Q: The target is a glyoxalase/fosfomycin resistance/dioxygenase domain-containing protein from the Bacteroidota/Chlorobiota group.

Target sequence: MNLTLLVIRSAIPEQLAEFYTLFGLTFDYHRHGNSPYHYSAHIGPTLLEIYPLLKGQEKADTSIRLGFAINEFEQTVADLTLLGATIHQPAVETEWGLMAIVGDPEGRKIELYKETKI

Starting minibinder: SQEEARRIAKSLRENRTPVMLFALRIGENYYVGAKLYENKDGSFSLLIIVKRIRGGEYEALRYGVVKLKPEEASEENIRRIVEEYVKQ

The two are predicted to dock like this:
Amino acid sequence: MNLTLLVIRSAIPEQLAEFYTLFGLTFDYHRHGNSPYHYSAHIGPTLLEIYPLLKGQEKADTSIRLGFAINEFEQTVADLTLLGATIHQPAVETEWGLMAIVGDPEGRKIELYKETKI
Amino acid sequence: SQEEARRIAKSLRENRTPVMLFALRIGENYYVGAKLYENKDGSFSLLIIVKRIRGGEYEALRYGVVKLKPEEASEENIRRIVEEYVKQ
């Protein structure tokens, strides 16, 4: 079984997509059928999609937490720090490897893990 | 400048449909950002911004717009164009 789709809603979809490009993602901007236009990026077999808020939604749901294993971990965390992203937890060794926790532009907590090469 | 790069991006977006965006790290604190737009005539405009992180924000160092025919607007070709732009 694979997770095929993850949809998050954003008040600032383009700004949110730009943030995630720092992790190496490429976003297409498109629609399917009657959907609103949205950003879509592949994370392996999973599509991450960033949609605008639903009609009547006042603010994004920021309780979701995402985790990414990324290349160039140290430099990415340093760049986010220099850009003024919230650093909830600086890079530290954990049971799960080297990890940091940052905030996305809407305040979601994003776990970053150093990807180990084979 | 950063303000001029923002003005160009805003101008492109006002009359065009966004299509794709990505960024590539090109050095310590240095990135190239790319935004592809579809023009009304069916051609594409590719905004390329070489930038560094300074003072809590991006500082645009060099930027340009490349017009593309539809057959030129594949992801593979766009990445090649962006990489060549960085080498200038």
């Amino acid at each position: 079984m694979n997770l095929t789709l993850l949809v998050i809603r954003s008040a600032i979809p383009e700004q949110l997509a730009e943030f995630y490009t720092l992790f190496g993602l490429t976003f297409d901007y498109h629609r399917h059928g009657n959907s609103p236009y949205h950003y879509s990026a592949h994370i392996g077999p999973t599509l991450l999609e960033i949609y605008p808020l639903l009609k009547g939604q006042e603010k994004a749901d920021t309780s979701i937490r995402l985790g990414f294993a990324i290349n160039e971990f140290e430099q990415t965390v340093a760049d986010l720090t220099l850009l003024g992203a919230t650093i909830h937890q600086p890079a530290v060794e954990t049971e799960w490897g080297l990890m940091a926790i940052v905030g996305d532009p809407e305040g979601r907590k994003i776990e970053l893990y150093k990807e180990t090469k084979i | 400048s950063q303000e001029e790069a923002r003005r160009i991006a805003k101008s492109l977006r006002e009359n065009r449909t966004p299509v794709m965006l990505f960024a590539l790290r090109i050095g310590e604190n240095y990135y190239v950002g790319a935004k592809l737009y579809e023009n009304k005539d069916g051609s594409f405009s590719l905004l390329i911004i070489v930038k560094r992180i300074r003072g809590g924000e991006y500082e645009a160092l060099r930027y340009g717009v490349v017009k593309l025919k539809p057959e030129e607007a594949s992801e593979e070709n766009i990445r090649r164009i962006v990489e060549e732009y960085v080498k200038q």

A: All structures and outcomes here are computed, so they reflect predictions rather than measured affinities.

Q: The first candidate is A23T. The binder's Ala23, in its first strand, only grazes target Thr21. What happens?

A: The substitution is predicted to be neutral. The new threonine packs against target Thr21 and hydrogen-bonds to it, but the starting design remains the running best.

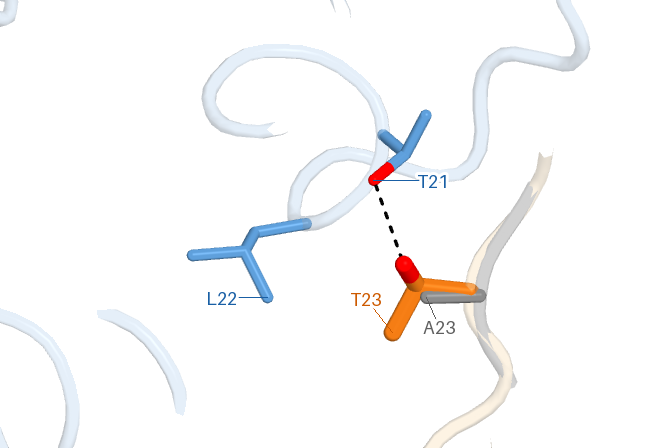
A23T near target Thr21 and Leu22, with the old side chain gray, the new one orange and target residues blue. Each close-up shows one of several predicted models, with close polar atoms joined by dashes; the description keeps to bonds found in a majority of the models.

Q: What about L21Y+A23K+Y31E? Binder Leu21 rests on target Ala17, Glu18, Phe27 and Tyr39, with a backbone hydrogen bond to Phe27. Ala23 grazes target Thr21, and Tyr31 contacts target Leu22 and hydrogen-bonds to Asp79.

A: Predicted affinity falls sharply, and no reliable complex emerges. Glutamate may be repelled by target Asp79, though any of the three substitutions could contribute.

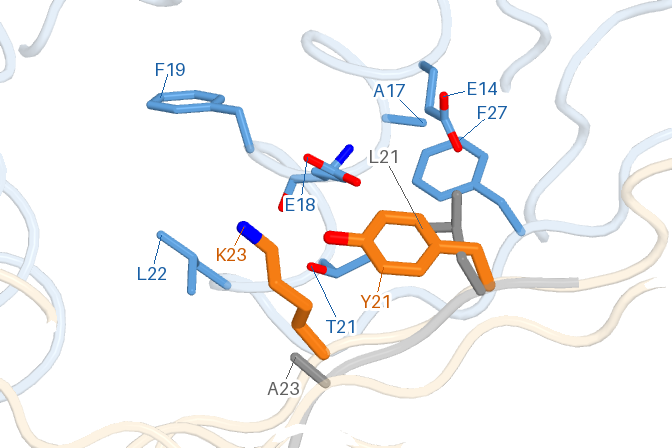
L21Y and A23K overlaid on the earlier pose, near target Glu18, Thr21 and Phe27.

Q: Y85F alters the binder's second helix, where Tyr85 has no steady target contact. Does it matter?

A: Predicted binding is essentially unchanged, and the substitution is not kept. Phenylalanine makes no steady contact either.

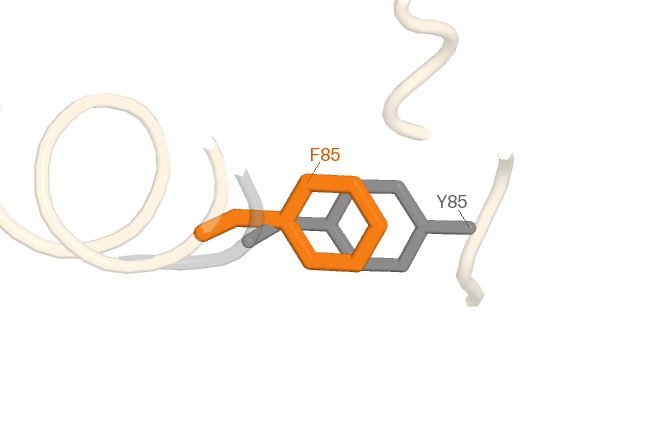
Y85F, with no target residue close enough to show.

Q: And P18M+L21Y+E28Q? Binder Pro18 lies against target Tyr29, Leu21 sits among target Ala17, Glu18, Phe27 and Tyr39, and Glu28 brushes target Gln75.

A: This candidate is less likely to bind, by the model. Met18 reaches target Tyr29 and Tyr39, and Gln28 hydrogen-bonds to target Asp79. Binder Tyr21 keeps the backbone bond but now packs against target Glu18 and Thr21. Its ring may fit poorly, although that effect is not isolated.

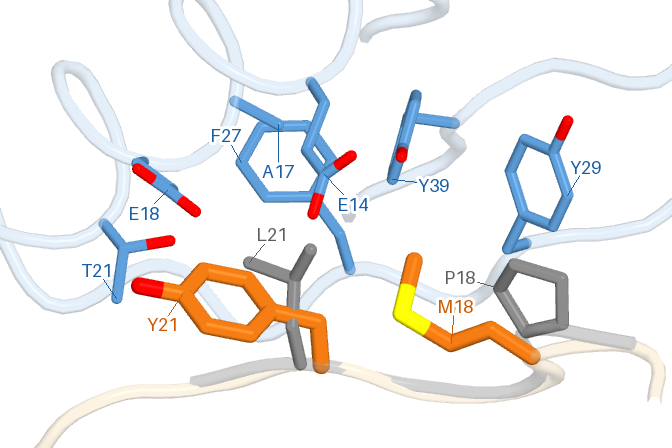
L21Y and P18M near target Glu18, Thr21, Tyr29 and Tyr39.

Q: Binder Arg25, in the first strand, forms salt bridges with target Glu72 and Asp79, hydrogen-bonds to Thr76 and packs against Glu72 and Gln75. What does R25H do?

A: It is predicted to diminish binding. Histidine preserves the packing but loses both salt bridges and the hydrogen bond. It is probably too short, and too seldom charged, to bridge the two acids.

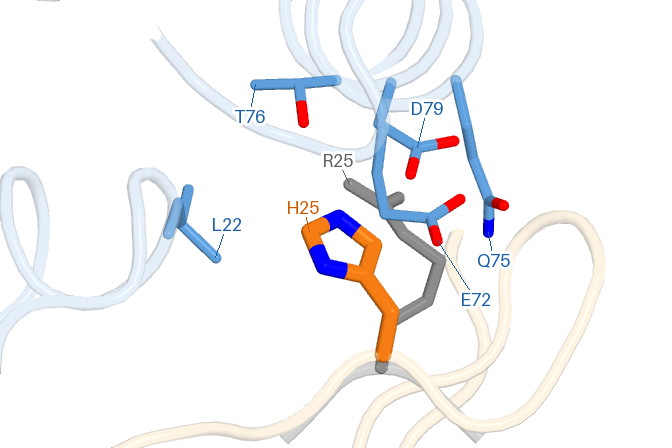
R25H near target Glu72, Gln75, Thr76 and Asp79.

Q: How does I53R fare? Ile53, in the binder's third strand, lies against target Asp79, Leu82 and Leu83.

A: Predicted binding is weaker. Arginine retains only the Leu82 contact and forms no salt bridge with Asp79. This stretch of target helix seems to favor a nonpolar partner for its two leucines.

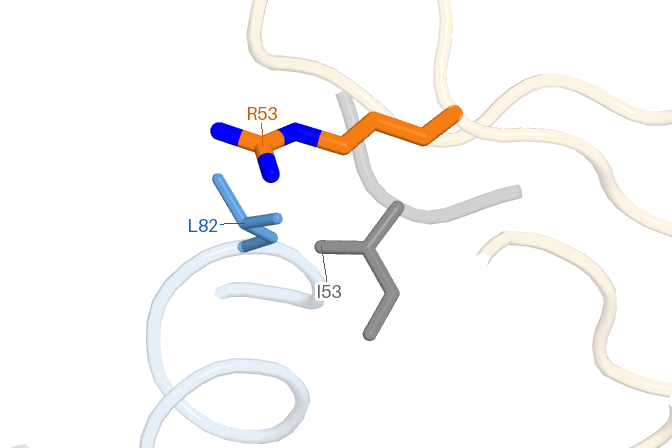
I53R near target Leu82, with the old binder overlaid on the new pose.

Q: Consider R25L+G56S+Y58F. Binder Arg25 bridges target Glu72 and Asp79, Gly56 makes a backbone hydrogen bond to target Leu82, and Tyr58 leans on target Leu83.

A: Predicted affinity falls. Leu25 packs against target Thr76 and Asp79 without salt bridges, Ser56 has no steady contact, and Phe58 still meets target Leu83. Binder Tyr31 also loses its hold on target Asp79. The missing charge is a plausible cause, as with histidine, but other polar contacts vanish too.

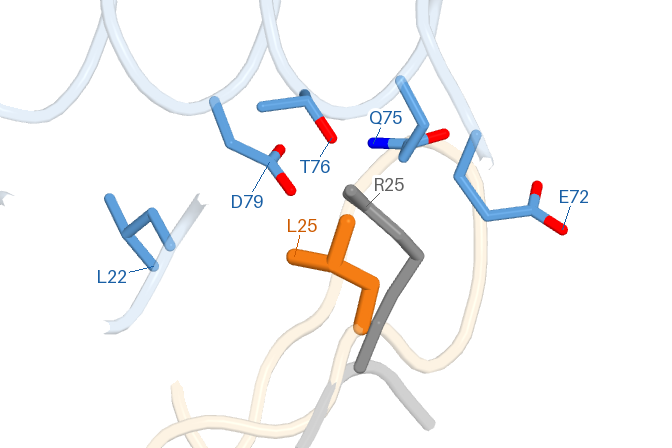
R25L near target Glu72, Thr76 and Asp79.

Q: Binder Phe22 sits against target Thr26. What comes of F22H?

A: The model finds it about as likely to bind, so the running best stands. Histidine hydrogen-bonds to target Thr26, while binder Leu21 loses packing with target Glu18 and Phe27. Gains and losses may cancel.

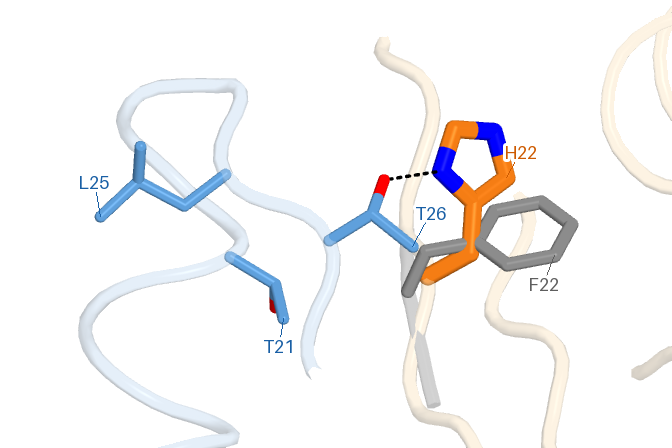
F22H near target Leu25 and Thr26.

Q: What of A23Q+E28G+Y31E? Binder Ala23 and Glu28 lightly touch target Thr21 and Gln75, respectively, and Tyr31 engages target Leu22 and Asp79.

A: The combination is predicted to be strongly deleterious, with no dependable binding pose. As in the earlier Y31E candidate, an acid replaces a ring beside target Asp79. Both candidates also lengthen binder residue 23, so the cause remains ambiguous.

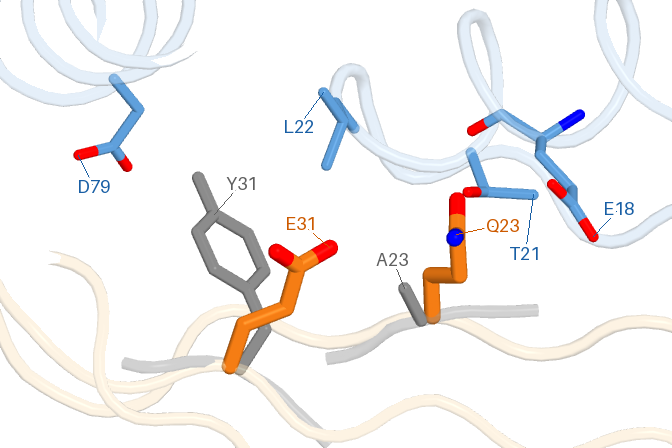
Y31E and A23Q overlaid on the earlier pose, near target Thr21, Leu22 and Asp79.

Q: Next is L21I+N29I+K40E. Binder Leu21 contacts target Ala17, Glu18, Phe27 and Tyr39. Asn29 hydrogen-bonds to target Gln75, and Lys40, in a loop, has no steady contact.

A: Predicted affinity rises, and this becomes the running best. Ile21 packs against target Thr21 and Tyr39 and keeps the backbone bond to Phe27. Ile29 and Glu40 make no steady contacts, but binder Glu28 gains a backbone hydrogen bond with target Gln75. Isoleucine's preference for strands may help at binder position 21, though no single substitution can take the credit.

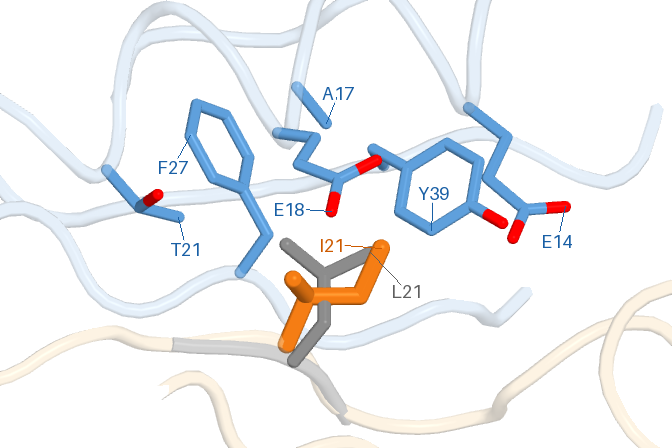
L21I near target Thr21, Phe27 and Tyr39.

Q: From there, what does F22Y+A23G+I53M do? Binder Phe22 meets target Thr26, Ala23 grazes target Thr21, and Ile53 covers target Asp79, Leu82 and Leu83.

A: Predicted binding is much weaker. Tyr22 still meets target Thr26 and Gly23 makes only glancing contact, while Met53 keeps just target Leu82. Binder Tyr31 and Glu28 lose their hydrogen bonds. Glycine may loosen the strand, and flexible methionine may cover the target helix less well.

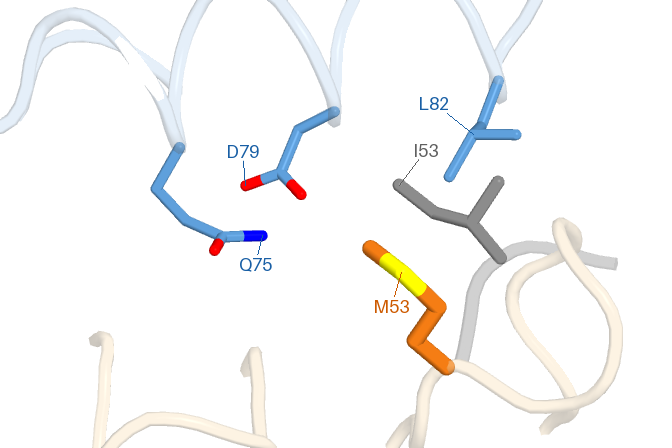
I53M near target Asp79 and Leu82, with the old binder overlaid on the new pose.

Q: And T17F+V19Y+G56L? Binder Thr17 touches target Tyr29, Val19 pairs with that residue's backbone, and Gly56 skims target Leu82 and Leu83.

A: This candidate is far less likely to bind, by the model, which cannot place it confidently. The bulkier side chains might crowd the strand pairing or strain the binder's glycine-containing loop.

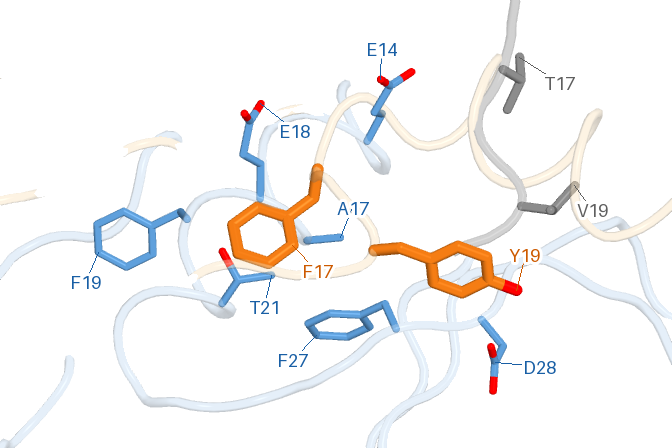
T17F and V19Y overlaid on the earlier pose, near target Glu14, Glu18 and Phe27.

Q: In M20E+A23F+E28R, binder Met20 starts against target Thr26, Ala23 lightly touches target Thr21, and Glu28 has its backbone bond with target Gln75. What is the result?

A: Predicted affinity drops steeply, leaving no trustworthy pose. Phenylalanine may be too large for binder position 23, but the two charge changes could also matter.

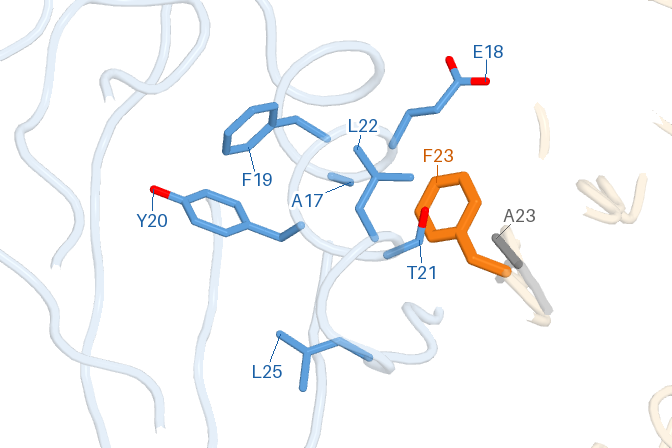
A23F overlaid on the earlier pose, near target Glu18, Thr21 and Leu22.

Q: Lys35, in the binder's second strand, forms salt bridges with target Glu14 and Glu18. How does K35L compare?

A: It is predicted to be deleterious. Leucine only brushes Glu18, and a new salt bridge from binder Arg13 to that residue does not make up the difference. The two target glutamates appear to favor a positive charge at this spot.

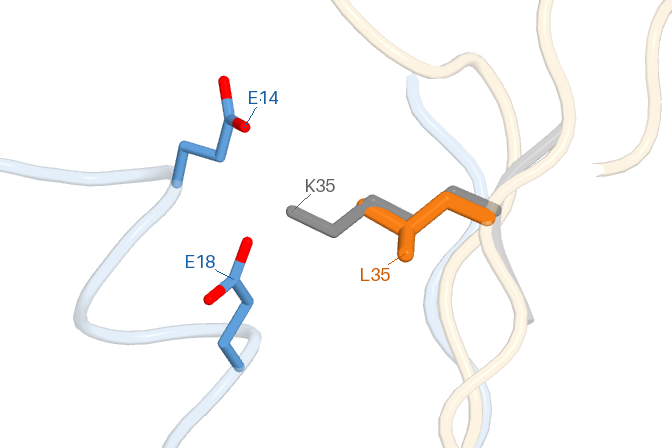
K35L near target Glu14 and Glu18.

Q: What about M20W+I21H+I53W? Binder Met20 contacts target Thr26, Ile21 contacts target Thr21 and Tyr39, and Ile53 contacts target Asp79, Leu82 and Leu83.

A: These are predicted to diminish binding greatly, and no convincing complex forms. Rings replace three aliphatic side chains and may not fit, but their effects cannot be separated.

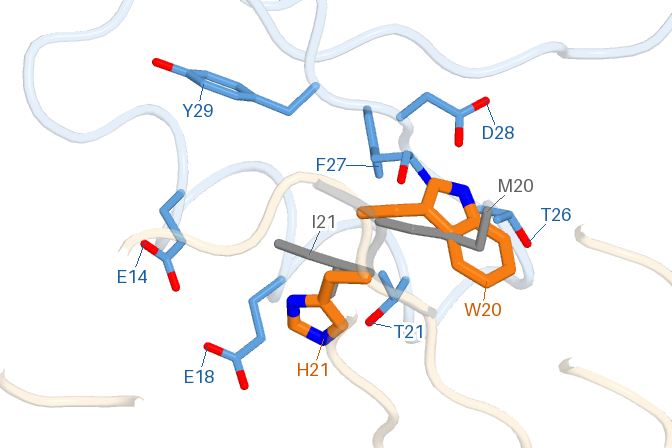
I21H and M20W overlaid on the earlier pose, near target Thr21, Thr26 and Phe27.

Q: Take F22M+I53V+E75D. Binder Phe22 rests on target Thr26, Ile53 spans target Asp79, Leu82 and Leu83, and Glu75 lies near the like-charged target Asp28.

A: Predicted binding weakens. Met22 keeps the contact with target Thr26, and binder Asp75 is still near target Asp28. Val53 holds both target leucines but misses Asp79, so its shorter reach may contribute.

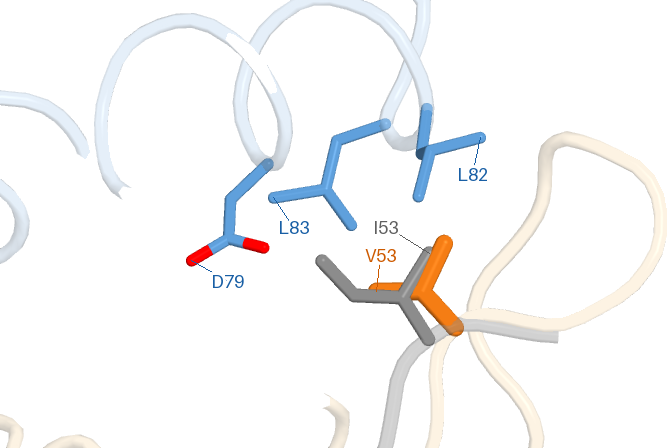
I53V near target Asp79, Leu82 and Leu83.

Q: Gly27, in the binder's first strand, has no steady target contact. What does G27A bring?

A: It is predicted to boost binding and joins the running best. Alanine makes no steady contact either, while binder Ile21 loses target Thr21 and Glu28 loses its backbone bond. The contacts do not explain the gain, but alanine may stiffen the binder's backbone.

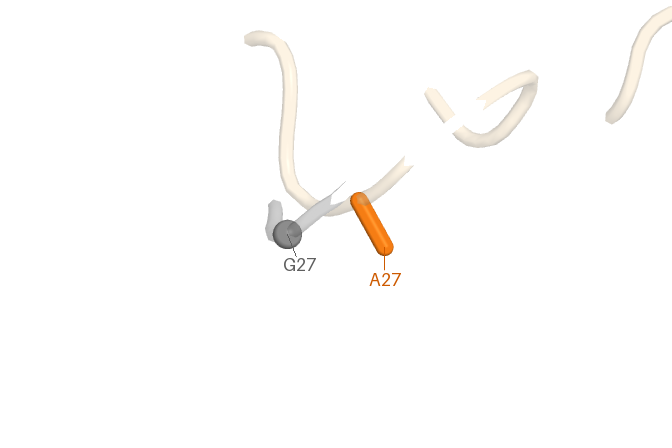
G27A, with no target residue near enough to draw.

Q: And E28P+E57R+Y58W? Binder Glu28 now lacks a steady contact, while in the fourth strand Glu57 grazes target Leu83 and Tyr58 packs against it.

A: Predicted binding is stronger, and all three are kept. Pro28 packs against target Gln75, Arg57 still only grazes target Leu83, and Trp58 reaches both target Leu22 and Leu83. Binder Arg25 adds packing with target Thr76, and binder Glu75 no longer sits close to target Asp28. The broader ring and a stiffer loop may both help, though neither is tested alone.

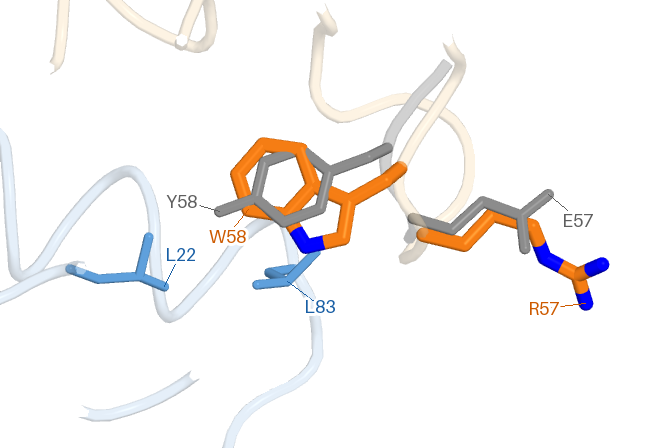
Y58W and E57R near target Leu22 and Leu83.

Q: Which design is best overall?

A: This latest one, carrying L21I+G27A+E28P+N29I+K40E+E57R+Y58W. It has a confidently modelled interface and is far more likely to bind than the starting design, by the model.

Final sequence: SQEEARRIAKSLRENRTPVMIFALRIAPIYYVGAKLYENEDGSFSLLIIVKRIRGGRWEALRYGVVKLKPEEASEENIRRIVEEYVKQ

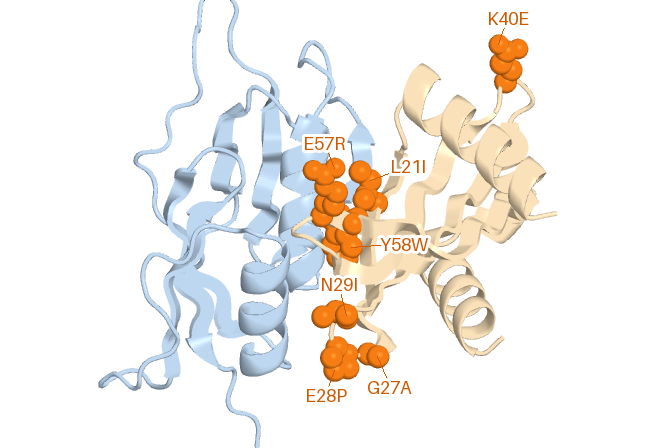
The final complex, with the target pale blue, the binder pale orange and side chains that differ from the start as orange spheres.

Q: What does this target want from a binder?

A: The predictions favor a strand that pairs with the target's edge, through backbone bonds from binder Val19 and Ile21 to target Tyr29 and Phe27. They also favor positive charges facing two acidic patches: binder Arg25 for target Glu72 and Asp79, and binder Lys35 for target Glu14 and Glu18.

Nonpolar packing completes the modelled interface. Isoleucine or leucine suits binder position 21, beside target Tyr39, and isoleucine does best at 53, against target Leu82 and Leu83. Binder Tyr31 covers target Leu22 and hydrogen-bonds to Asp79, while Trp58 spans target Leu22 and Leu83. Ala27 helps without a steady contact, and binder positions 22 and 23 tolerate histidine and threonine, respectively.

The clearest things to avoid are removing the charge at binder position 25 or 35 and putting arginine at 53. On evidence from combined substitutions only, the predictions also disfavor an acid at binder position 31, rings at 21, and glycine or large side chains at 23.